# Redesigning a nanobody against archaeal ribosomal protein uS8

The target, archaeal small ribosomal subunit protein uS8: MQHDTLSDALSSINNAARQGKTHAMISPTSDLVKNVLIQLQQLGYIGVFELVEDGQGGKFKVEVKPQINECQPIKPNFAVGNDEFEKWAKRYLPAQGFGEILVTTSQGVMTHSKARKEDVGGKLLGYVY

The starting nanobody, a 126-residue VHH: QVQLVESGGGLVQPGGSLRLSCAASGSISRRSSMGWYRQAPGKQRELVAHILRKGAAKYADSVKGRFTISRDNAKNTVYLQMNSLKPEDTAVYYCNERRPPYLSDSGEYIEGYDSWGQGTQVTVSS

Predicted structure:
């Protein structure tokens, strides 16, 4: 694979949802992937996930929920200011009020809605809806 | 890109009901949302309701509790049941399909689009 680990993880979740599967296996793991999974779980797009030991850093087994219509990386990972999130939401999300953009910030991984409220910029990671 | 055809508009008294339909000429992308915007004279077009393929729906605050959006994926049709209509609901109602951009399985960036119907007039006269 020539893409980063997070992009592969989001694509795996999206493919599982598209195929109607109940779980996705994600490897390799990283703190960034874990923190994104936490955000997806808090938003209700995935269920429980657990680290499954395999002797090589483990895999996340992730319960995929049927609510996911799309879960995709954003490429490139644009650096954006706290006042630019709405234009990116309009670009990638299907309508006002649907979905979230995932952002990595100096304060951690969060949704674009929280990043705007916290008055921080960051880099775009992906979107879900 | 499909063609969208609205029906069901008309004149109704306050408190009345109407049901709008929007039929698409072909299959709608699984990535799309479908729904309704409206535009009253001298005002900007505003979101009324949109619904995703899997049924998640959003409503403008001004219509929540009175309007219900639904879709029949087999018929490529979306419906807007409008109850307890008020004079403020008077507008041209436009069906909309919004397909956001996405990365294809091969990694190609595919631009998004909006499709719009011609509009159907809803008039709530006191």
């Amino acid at each position: 694979m020539q893409h980063d680990t997070l992009s592969d993880a989001l694509s795996s979740i999206n493919n599982a949802a598209r195929q109607g599967k109940t779980h996705a296996m994600i490897s390799p793991t990283s703190d960034l992937v874990k923190n994104v999974l936490i955000q997806l779980q808090q938003l209700g797009y995935i269920g429980v996930f657990e680290l499954v030991e395999d002797g090589q850093g483990g895999k996340f087994k992730v319960e995929v929920k049927p609510q996911i219509n799309e879960c995709q990386p954003i490429k490139p990972n644009f650096a954006v200011g706290n006042d630019e999130f709405e234009k990116w939401a309009k670009r990638y999300l299907p309508a006002q009020g649907f979905g979230e953009i995932l952002v990595t910030t100096s304060q951690g991984v969060m949704t674009h809605s929280k990043a705007r409220k916290e008055d921080v910029g960051g880099k775009l990671l992906g979107y879900v809806y | 890109q499909v063609q969208l055809v609205e029906s069901g508009g008309g004149l109704v008294q306050p408190g009345g009901s109407l049901r709008l339909s929007c039929a698409a000429s072909g299959s709608i992308s699984r990535r799309s949302s479908m729904g309704w915007y409206r535009q009253a004279p001298g005002k900007q077009r505003e979101l009324v309701a949109h619904i995703l393929r899997k049924g998640a729906a959003k409503y403008a605050d001004s219509v929540k509790g009175r309007f219900t959006i639904s879709r029949d994926n087999a018929k490529n049709t979306v419906y807007l049941q409008m109850n307890s209509l008020k004079p403020e609901d008077t507008a041209v109602y436009y069906c909309n399909e919004r397909r956001p951009p996405y990365l294809s399985d091969s990694g190609e960036y595919i631009e998004g689009y909006d499709s719009w119907g011609q509009g159907t007039q809803v008039t709530v006269s006191s």

Residues are numbered sequentially along each chain, without an antibody numbering scheme. The site on the target combines helical residues (A17, R18, R91, Y92), strand residues (N69, E70, Q72, P73, Y127, Y129) and loops (P66 to I68, I74, K75, P94, A95, G97, F98). The nanobody meets it with all three CDRs, and each candidate is made from the current lead, the best design so far.

Every structure and every effect on binding here is a computational judgment of a predicted interface, and none is measured.

## 1. D105Y

Replacing D105 in CDR3 with tyrosine is predicted to be strongly deleterious. The aspartate forms a salt bridge with the target's R18, which tyrosine cannot reproduce. However, the candidate cannot be placed reliably on the target, so it is unclear whether charge, bulk or loop shape is responsible. The starting design remains the lead.

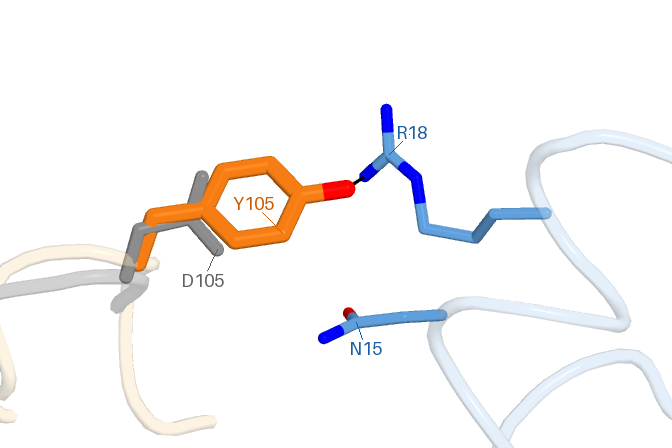
D105Y near the target's N15 and R18, with the old side chain in gray, the new one in orange and target residues in blue. Dashes in these pictures mark polar contacts in a single prediction; the text goes by what most predictions agree on, which may be fewer bonds.

## 2. S33L

In CDR1, S33L is predicted to be beneficial. Serine lies against the target's P94 and hydrogen-bonds to its backbone. Leucine gives up that bond but reaches both P94 and F98, and the binder's A56 also settles against F98. Covering these nonpolar rings seems to be worth more than the polar contact. This candidate becomes the current lead.

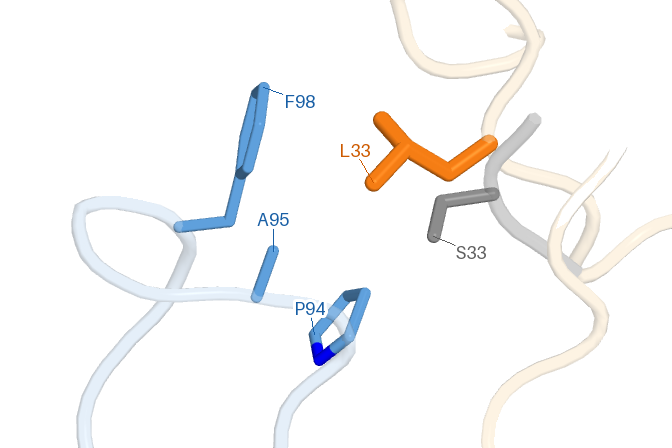
S33L with the target's P94, A95 and F98.

## 3. L52K

The CDR2 change L52K is predicted to be strongly deleterious. Leucine nestles among the target's N69, P94, F98 and Y129, whereas the lysine candidate has no dependable binding pose. This largely nonpolar patch probably cannot accommodate lysine's shape or compensate for burying its charge. L52 stays.

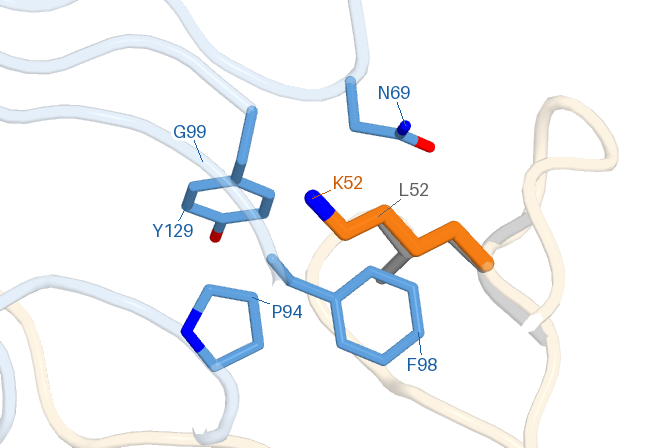
L52K, overlaid on the earlier design's pose, with the target's N69, P94, F98, G99 and Y129.

## 4. Y109K

Lysine in place of Y109 in CDR3 is predicted to be deleterious. The tyrosine rests against the target's R91 and hydrogen-bonds to its backbone. Lysine loses both interactions and brings a positive charge close to that arginine, either of which could account for the decline. The lead keeps its tyrosine.

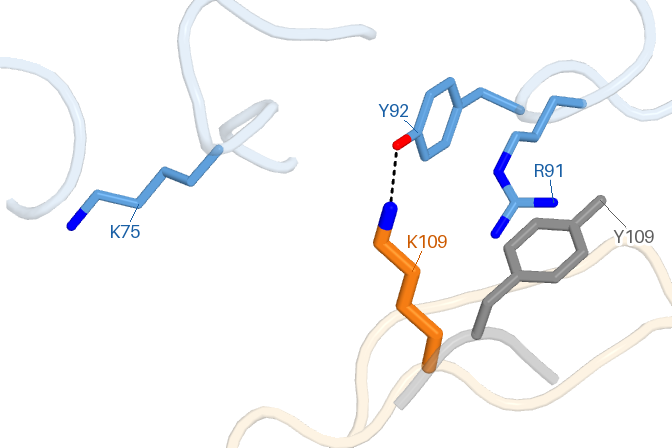
Y109K beside the target's K75, R91 and Y92.

## 5. P101L

P101L, also in CDR3, is predicted to be beneficial. In the current lead, the proline only grazes the target's K90, R91 and Y92. Leucine sits properly against R91 and Y92, presumably because it reaches further. The binder's Y109 also shifts, leaving R91 to hydrogen-bond with the target's Y92 and K75 backbone. The lead now carries S33L and P101L.

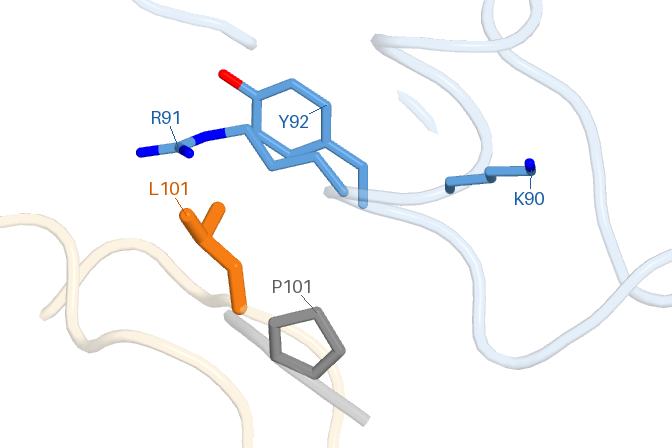
P101L with the target's K90, R91 and Y92.

## 6. Y102D

At the next CDR3 position, Y102D is predicted to be deleterious. Tyrosine makes only glancing contact with the target's Q72 and Y127, while aspartate puts a negative charge near its E70. Repulsion may contribute, but so may a disturbed loop: the binder's L103 loses its backbone hydrogen bond to Q72, and Y109 loses its bond to Y92. The change is dropped.

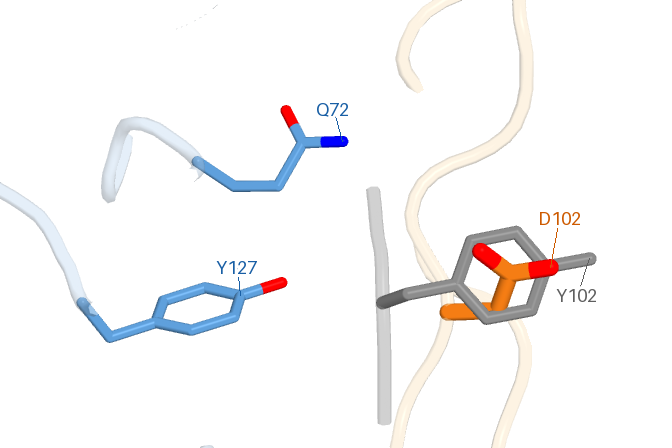
Y102D near the target's Q72 and Y127.

## 7. R31A

Trimming R31 in CDR1 to alanine is predicted to be neutral. The arginine's salt bridge with the target's E70 disappears, and alanine lies against E70 and Y129 instead. Elsewhere, the binder's D105 pairs with the target's R18. The E70 bridge appears dispensable, perhaps because exposed ion pairs compete with water. With no clear gain, the lead is unchanged.

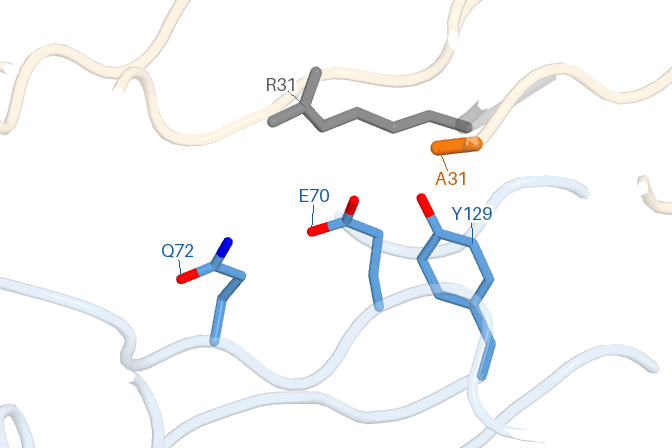
R31A with the target's E70, Q72 and Y129.

## 8. L52F, K54L and R98S

Together, L52F and K54L in CDR2 and R98S in CDR3 are predicted to be strongly deleterious. In the lead, L52 fills the patch around the target's P94 and F98, K54 contacts its Q67 and N69, and the binder's R98 hydrogen-bonds to the target backbone at K90 and P94. No trustworthy pose emerges for the candidate, so the loss cannot be apportioned. None of these changes is retained.

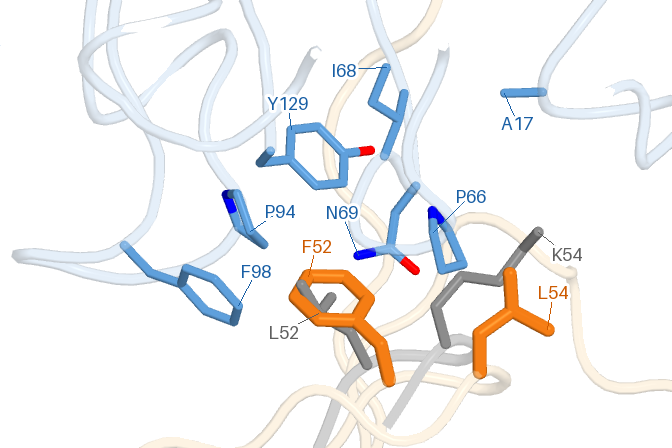
L52F and K54L with the target's A17, P66, I68, N69, P94, F98 and Y129.

## 9. E111L

The effect of E111L in CDR3 is predicted to be neutral. Although the glutamate pairs with the target's R91 in the starting design, it has no persistent contact in the current lead, and leucine finds none either. A greasy side chain presumably earns nothing without a surface to cover. E111 stays.

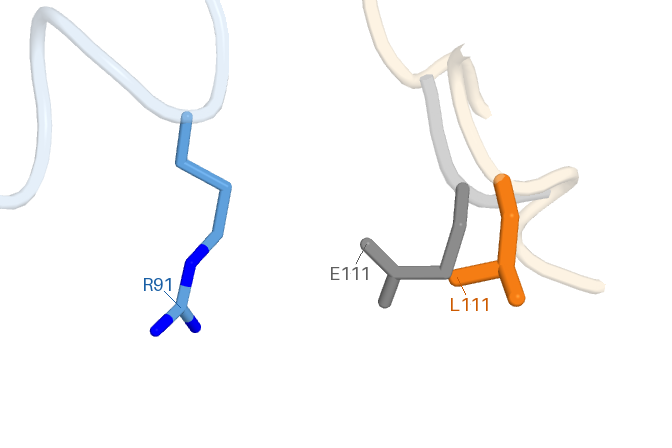
E111L near the target's R91.

## 10. L33V

Shortening the CDR1 leucine with L33V is predicted to be deleterious. Valine still touches the target's P94 and F98, so the partners are the same. Being shorter and branched closer to the backbone, it probably fills the space less well. Leucine is kept.

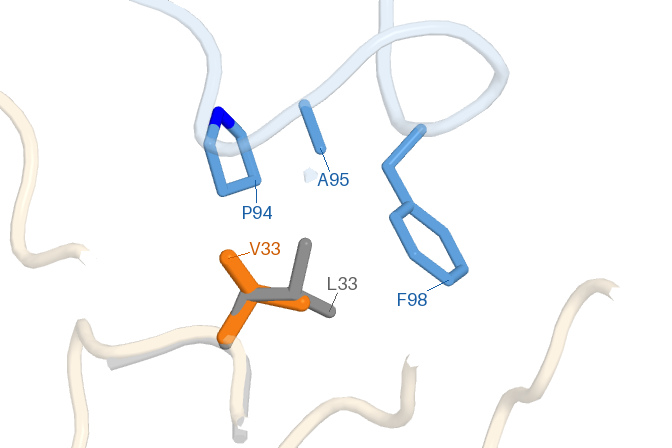
L33V with the target's P94, A95 and F98.

## 11. Y102W

A larger ring in CDR3, Y102W, is predicted to be deleterious. Tyrosine skims the target's Q72 and Y127, and tryptophan skims only Y127. As with aspartate, the hydrogen bonds from the binder's L103 to Q72 and Y109 to Y92 disappear. Since tryptophan is uncharged, a shared effect on loop shape is more plausible than repulsion alone. The lead retains Y102.

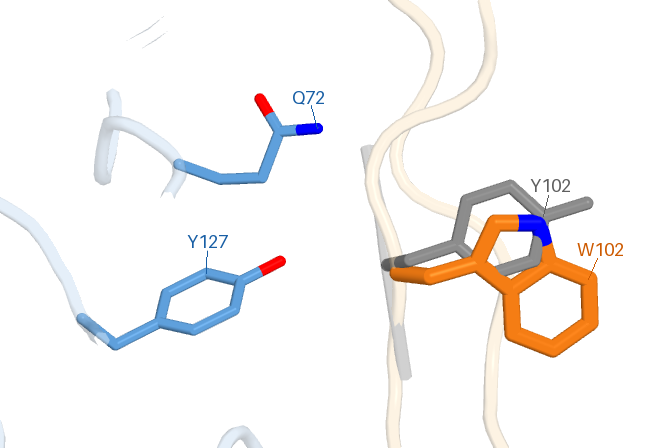
Y102W near the target's Q72 and Y127.

## 12. L52F

On its own, L52F in CDR2 is predicted to be strongly deleterious. Phenylalanine contacts the same target residues as leucine (N69, P94, F98 and Y129), but the neighboring K54 of the binder loses its backbone hydrogen bond to N69. The rigid ring may crowd a space that leucine fits closely. It could also explain much of the loss in candidate 8, and it is not adopted.

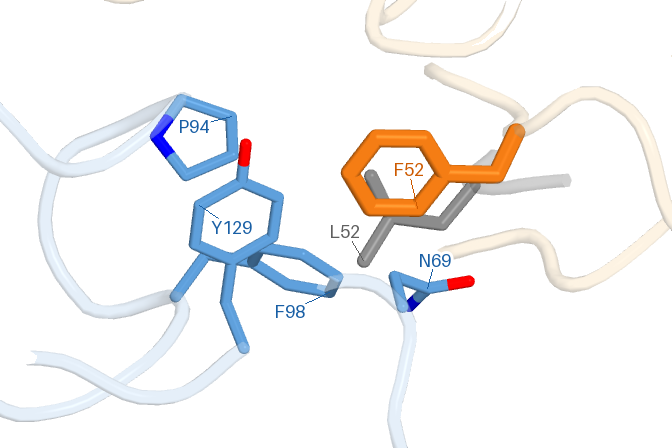
L52F among the target's N69, P94, F98 and Y129.

## 13. Y109F

Removing a CDR3 hydroxyl with Y109F is predicted to be deleterious. Tyrosine lies against the target's K75 and Y92, hydrogen-bonding to the K75 backbone and to Y92. Phenylalanine keeps only the packing with Y92. Taken with the lysine result, this suggests that the position needs the ring and its polar tip together. Y109 remains.

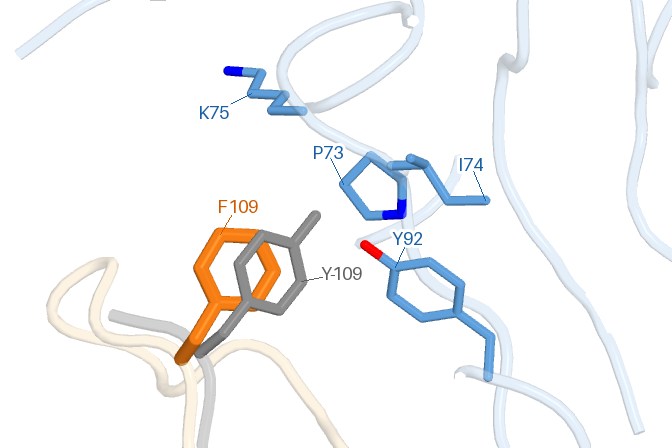
Y109F with the target's P73, I74, K75 and Y92.

## 14. R31A, A56G and R98H

Combining R31A in CDR1, A56G in CDR2 and R98H in CDR3 is predicted to be strongly beneficial. Alanine 31 trades the salt bridge with the target's E70 for packing against Y129. Glycine 56 scarcely reaches the target's F98, which alanine had contacted. Histidine 98 rests on the target's P94, replacing arginine's hydrogen bonds to the K90 and P94 backbone.

Nearby, the binder's R30 is no longer close to the like-charged target R18 and bonds to the I68 backbone, while its R53 bonds to the backbone of P66 and I68. The smaller side chains may let the loops reseat. R31A alone was neutral, so the gain probably involves the other changes or the combination, but none can be credited individually. All three enter the current lead.

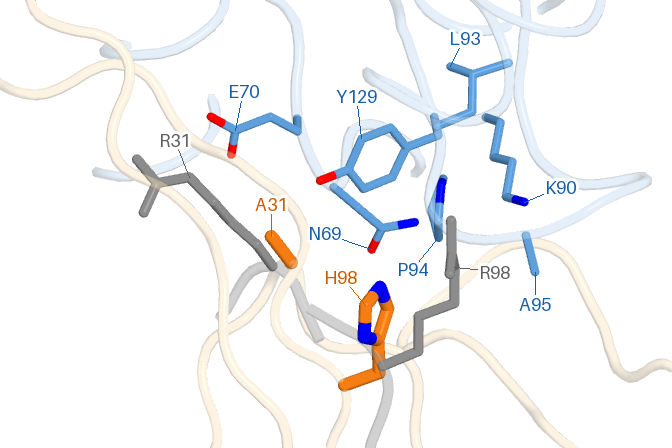
R31A and R98H with the target's N69, E70, K90, L93, P94, A95 and Y129.

## 15. P100N

P100N in CDR3 is predicted to be strongly deleterious. Proline sits against the target's P94 and Y129. Asparagine keeps P94 and adds hydrogen bonds to the K90 and L93 backbone, but loses Y129, and the binder's R53 lets go of the target's P66, I68 and N69. The new bonds apparently cannot replace proline's nonpolar surface and rigidity. P100 stays.

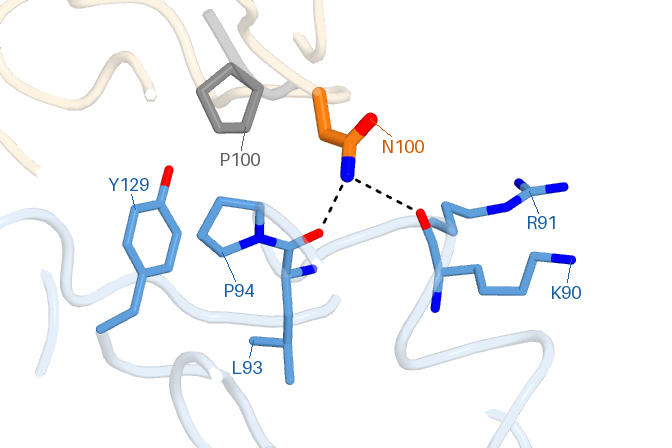
P100N with the target's K90, R91, L93, P94 and Y129.

## 16. D105Y

Made on the current lead, D105Y in CDR3 is predicted to be deleterious, though less severely than before. Neither residue holds a lasting target contact here, so a broken salt bridge with the target's R18 cannot be the general explanation. The binder's R53 loses its hydrogen bonds, but the local contacts do not show why. Aspartate is retained.

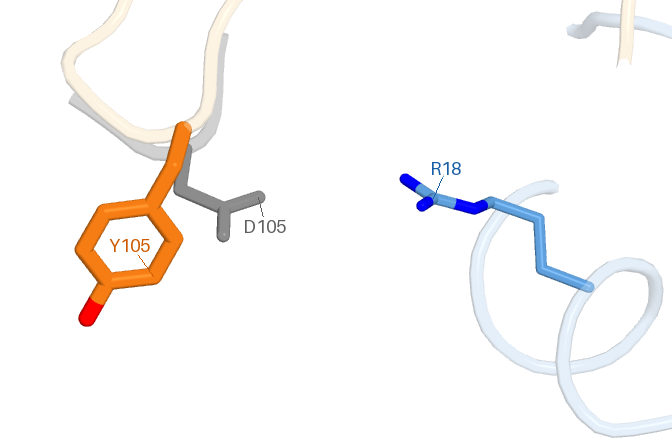
D105Y near the target's R18.

## 17. G56R

Placing arginine in CDR2 with G56R is predicted to be deleterious. Glycine only brushes the target's F98, whereas arginine reaches out to hydrogen-bond with its Y45. Meanwhile, the binder's R53 loses its bonds to P66, I68 and N69. A long side chain may disturb a loop conformation that glycine permits. The lead keeps G56.

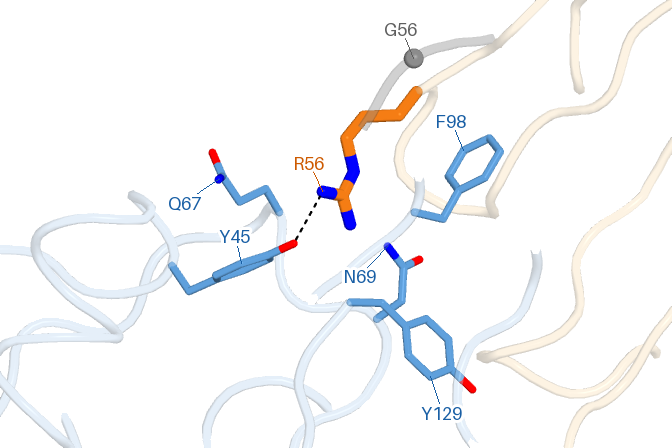
G56R with the target's Y45, Q67, N69, F98 and Y129.

## 18. Y102E

Glutamate in CDR3, Y102E, is predicted to be deleterious. The tyrosine's faint contact with the target's Y127 vanishes with nothing in its place, and the binder's R53 again loses its hydrogen bonds. Direct contacts explain little, but every replacement tried here is unfavorable, consistent with tyrosine supporting the loop. The change is not kept.

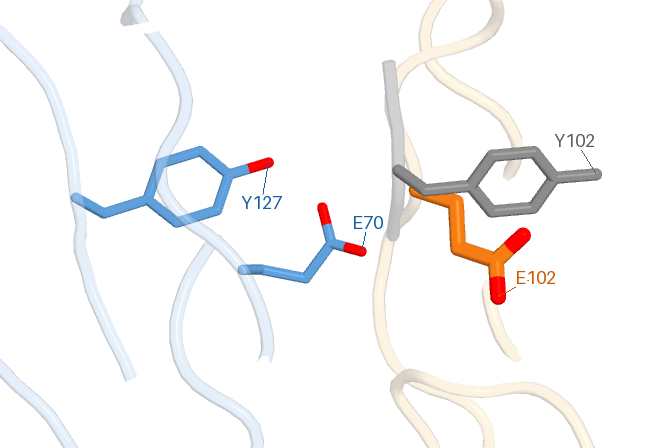
Y102E near the target's E70 and Y127.

## The final design

Candidate 14 is the best overall, carrying R31A, S33L, A56G, R98H and P101L. Its interface is modelled with confidence, and it is predicted to bind far better than the starting nanobody.

Its sequence: QVQLVESGGGLVQPGGSLRLSCAASGSISRASLMGWYRQAPGKQRELVAHILRKGGAKYADSVKGRFTISRDNAKNTVYLQMNSLKPEDTAVYYCNEHRPLYLSDSGEYIEGYDSWGQGTQVTVSS

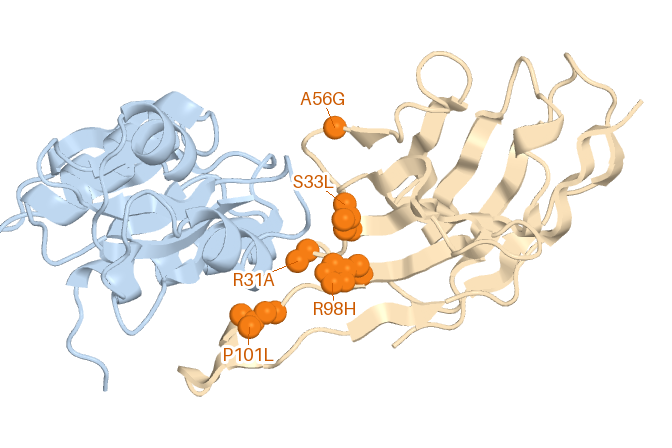
The final complex, with the target in pale blue, the binder in pale orange and side chains that differ from the start as orange spheres.

## What this target wants from a binder

The predictions favor closely fitted nonpolar cover for the target's P94, F98 and Y129. Leucines at binder positions 33 and 52 and proline at 100 supply it, with A31 and H98 alongside. Fit seems to matter as much as hydrophobicity, since valine at 33 and phenylalanine at 52 keep their partners yet fare worse. A second patch, the target's R91 and Y92, favors leucine at binder position 101 and a tyrosine at 109 whose hydroxyl can reach the target backbone around P73 and K75.

Along the target's P66 to N69 stretch, the best model uses hydrogen bonds from the binder's R30, R53 and K54, with glycine preferred to arginine at nearby position 56. The salt bridges made by the starting binder's R31 and E111 appear expendable.

The predictions argue against charge or an aromatic ring at binder position 52, lysine at 109, and trading P100 for extra hydrogen bonds. They also favor keeping Y102 and D105, where replacements are costly even when direct contact with the target is slight or absent.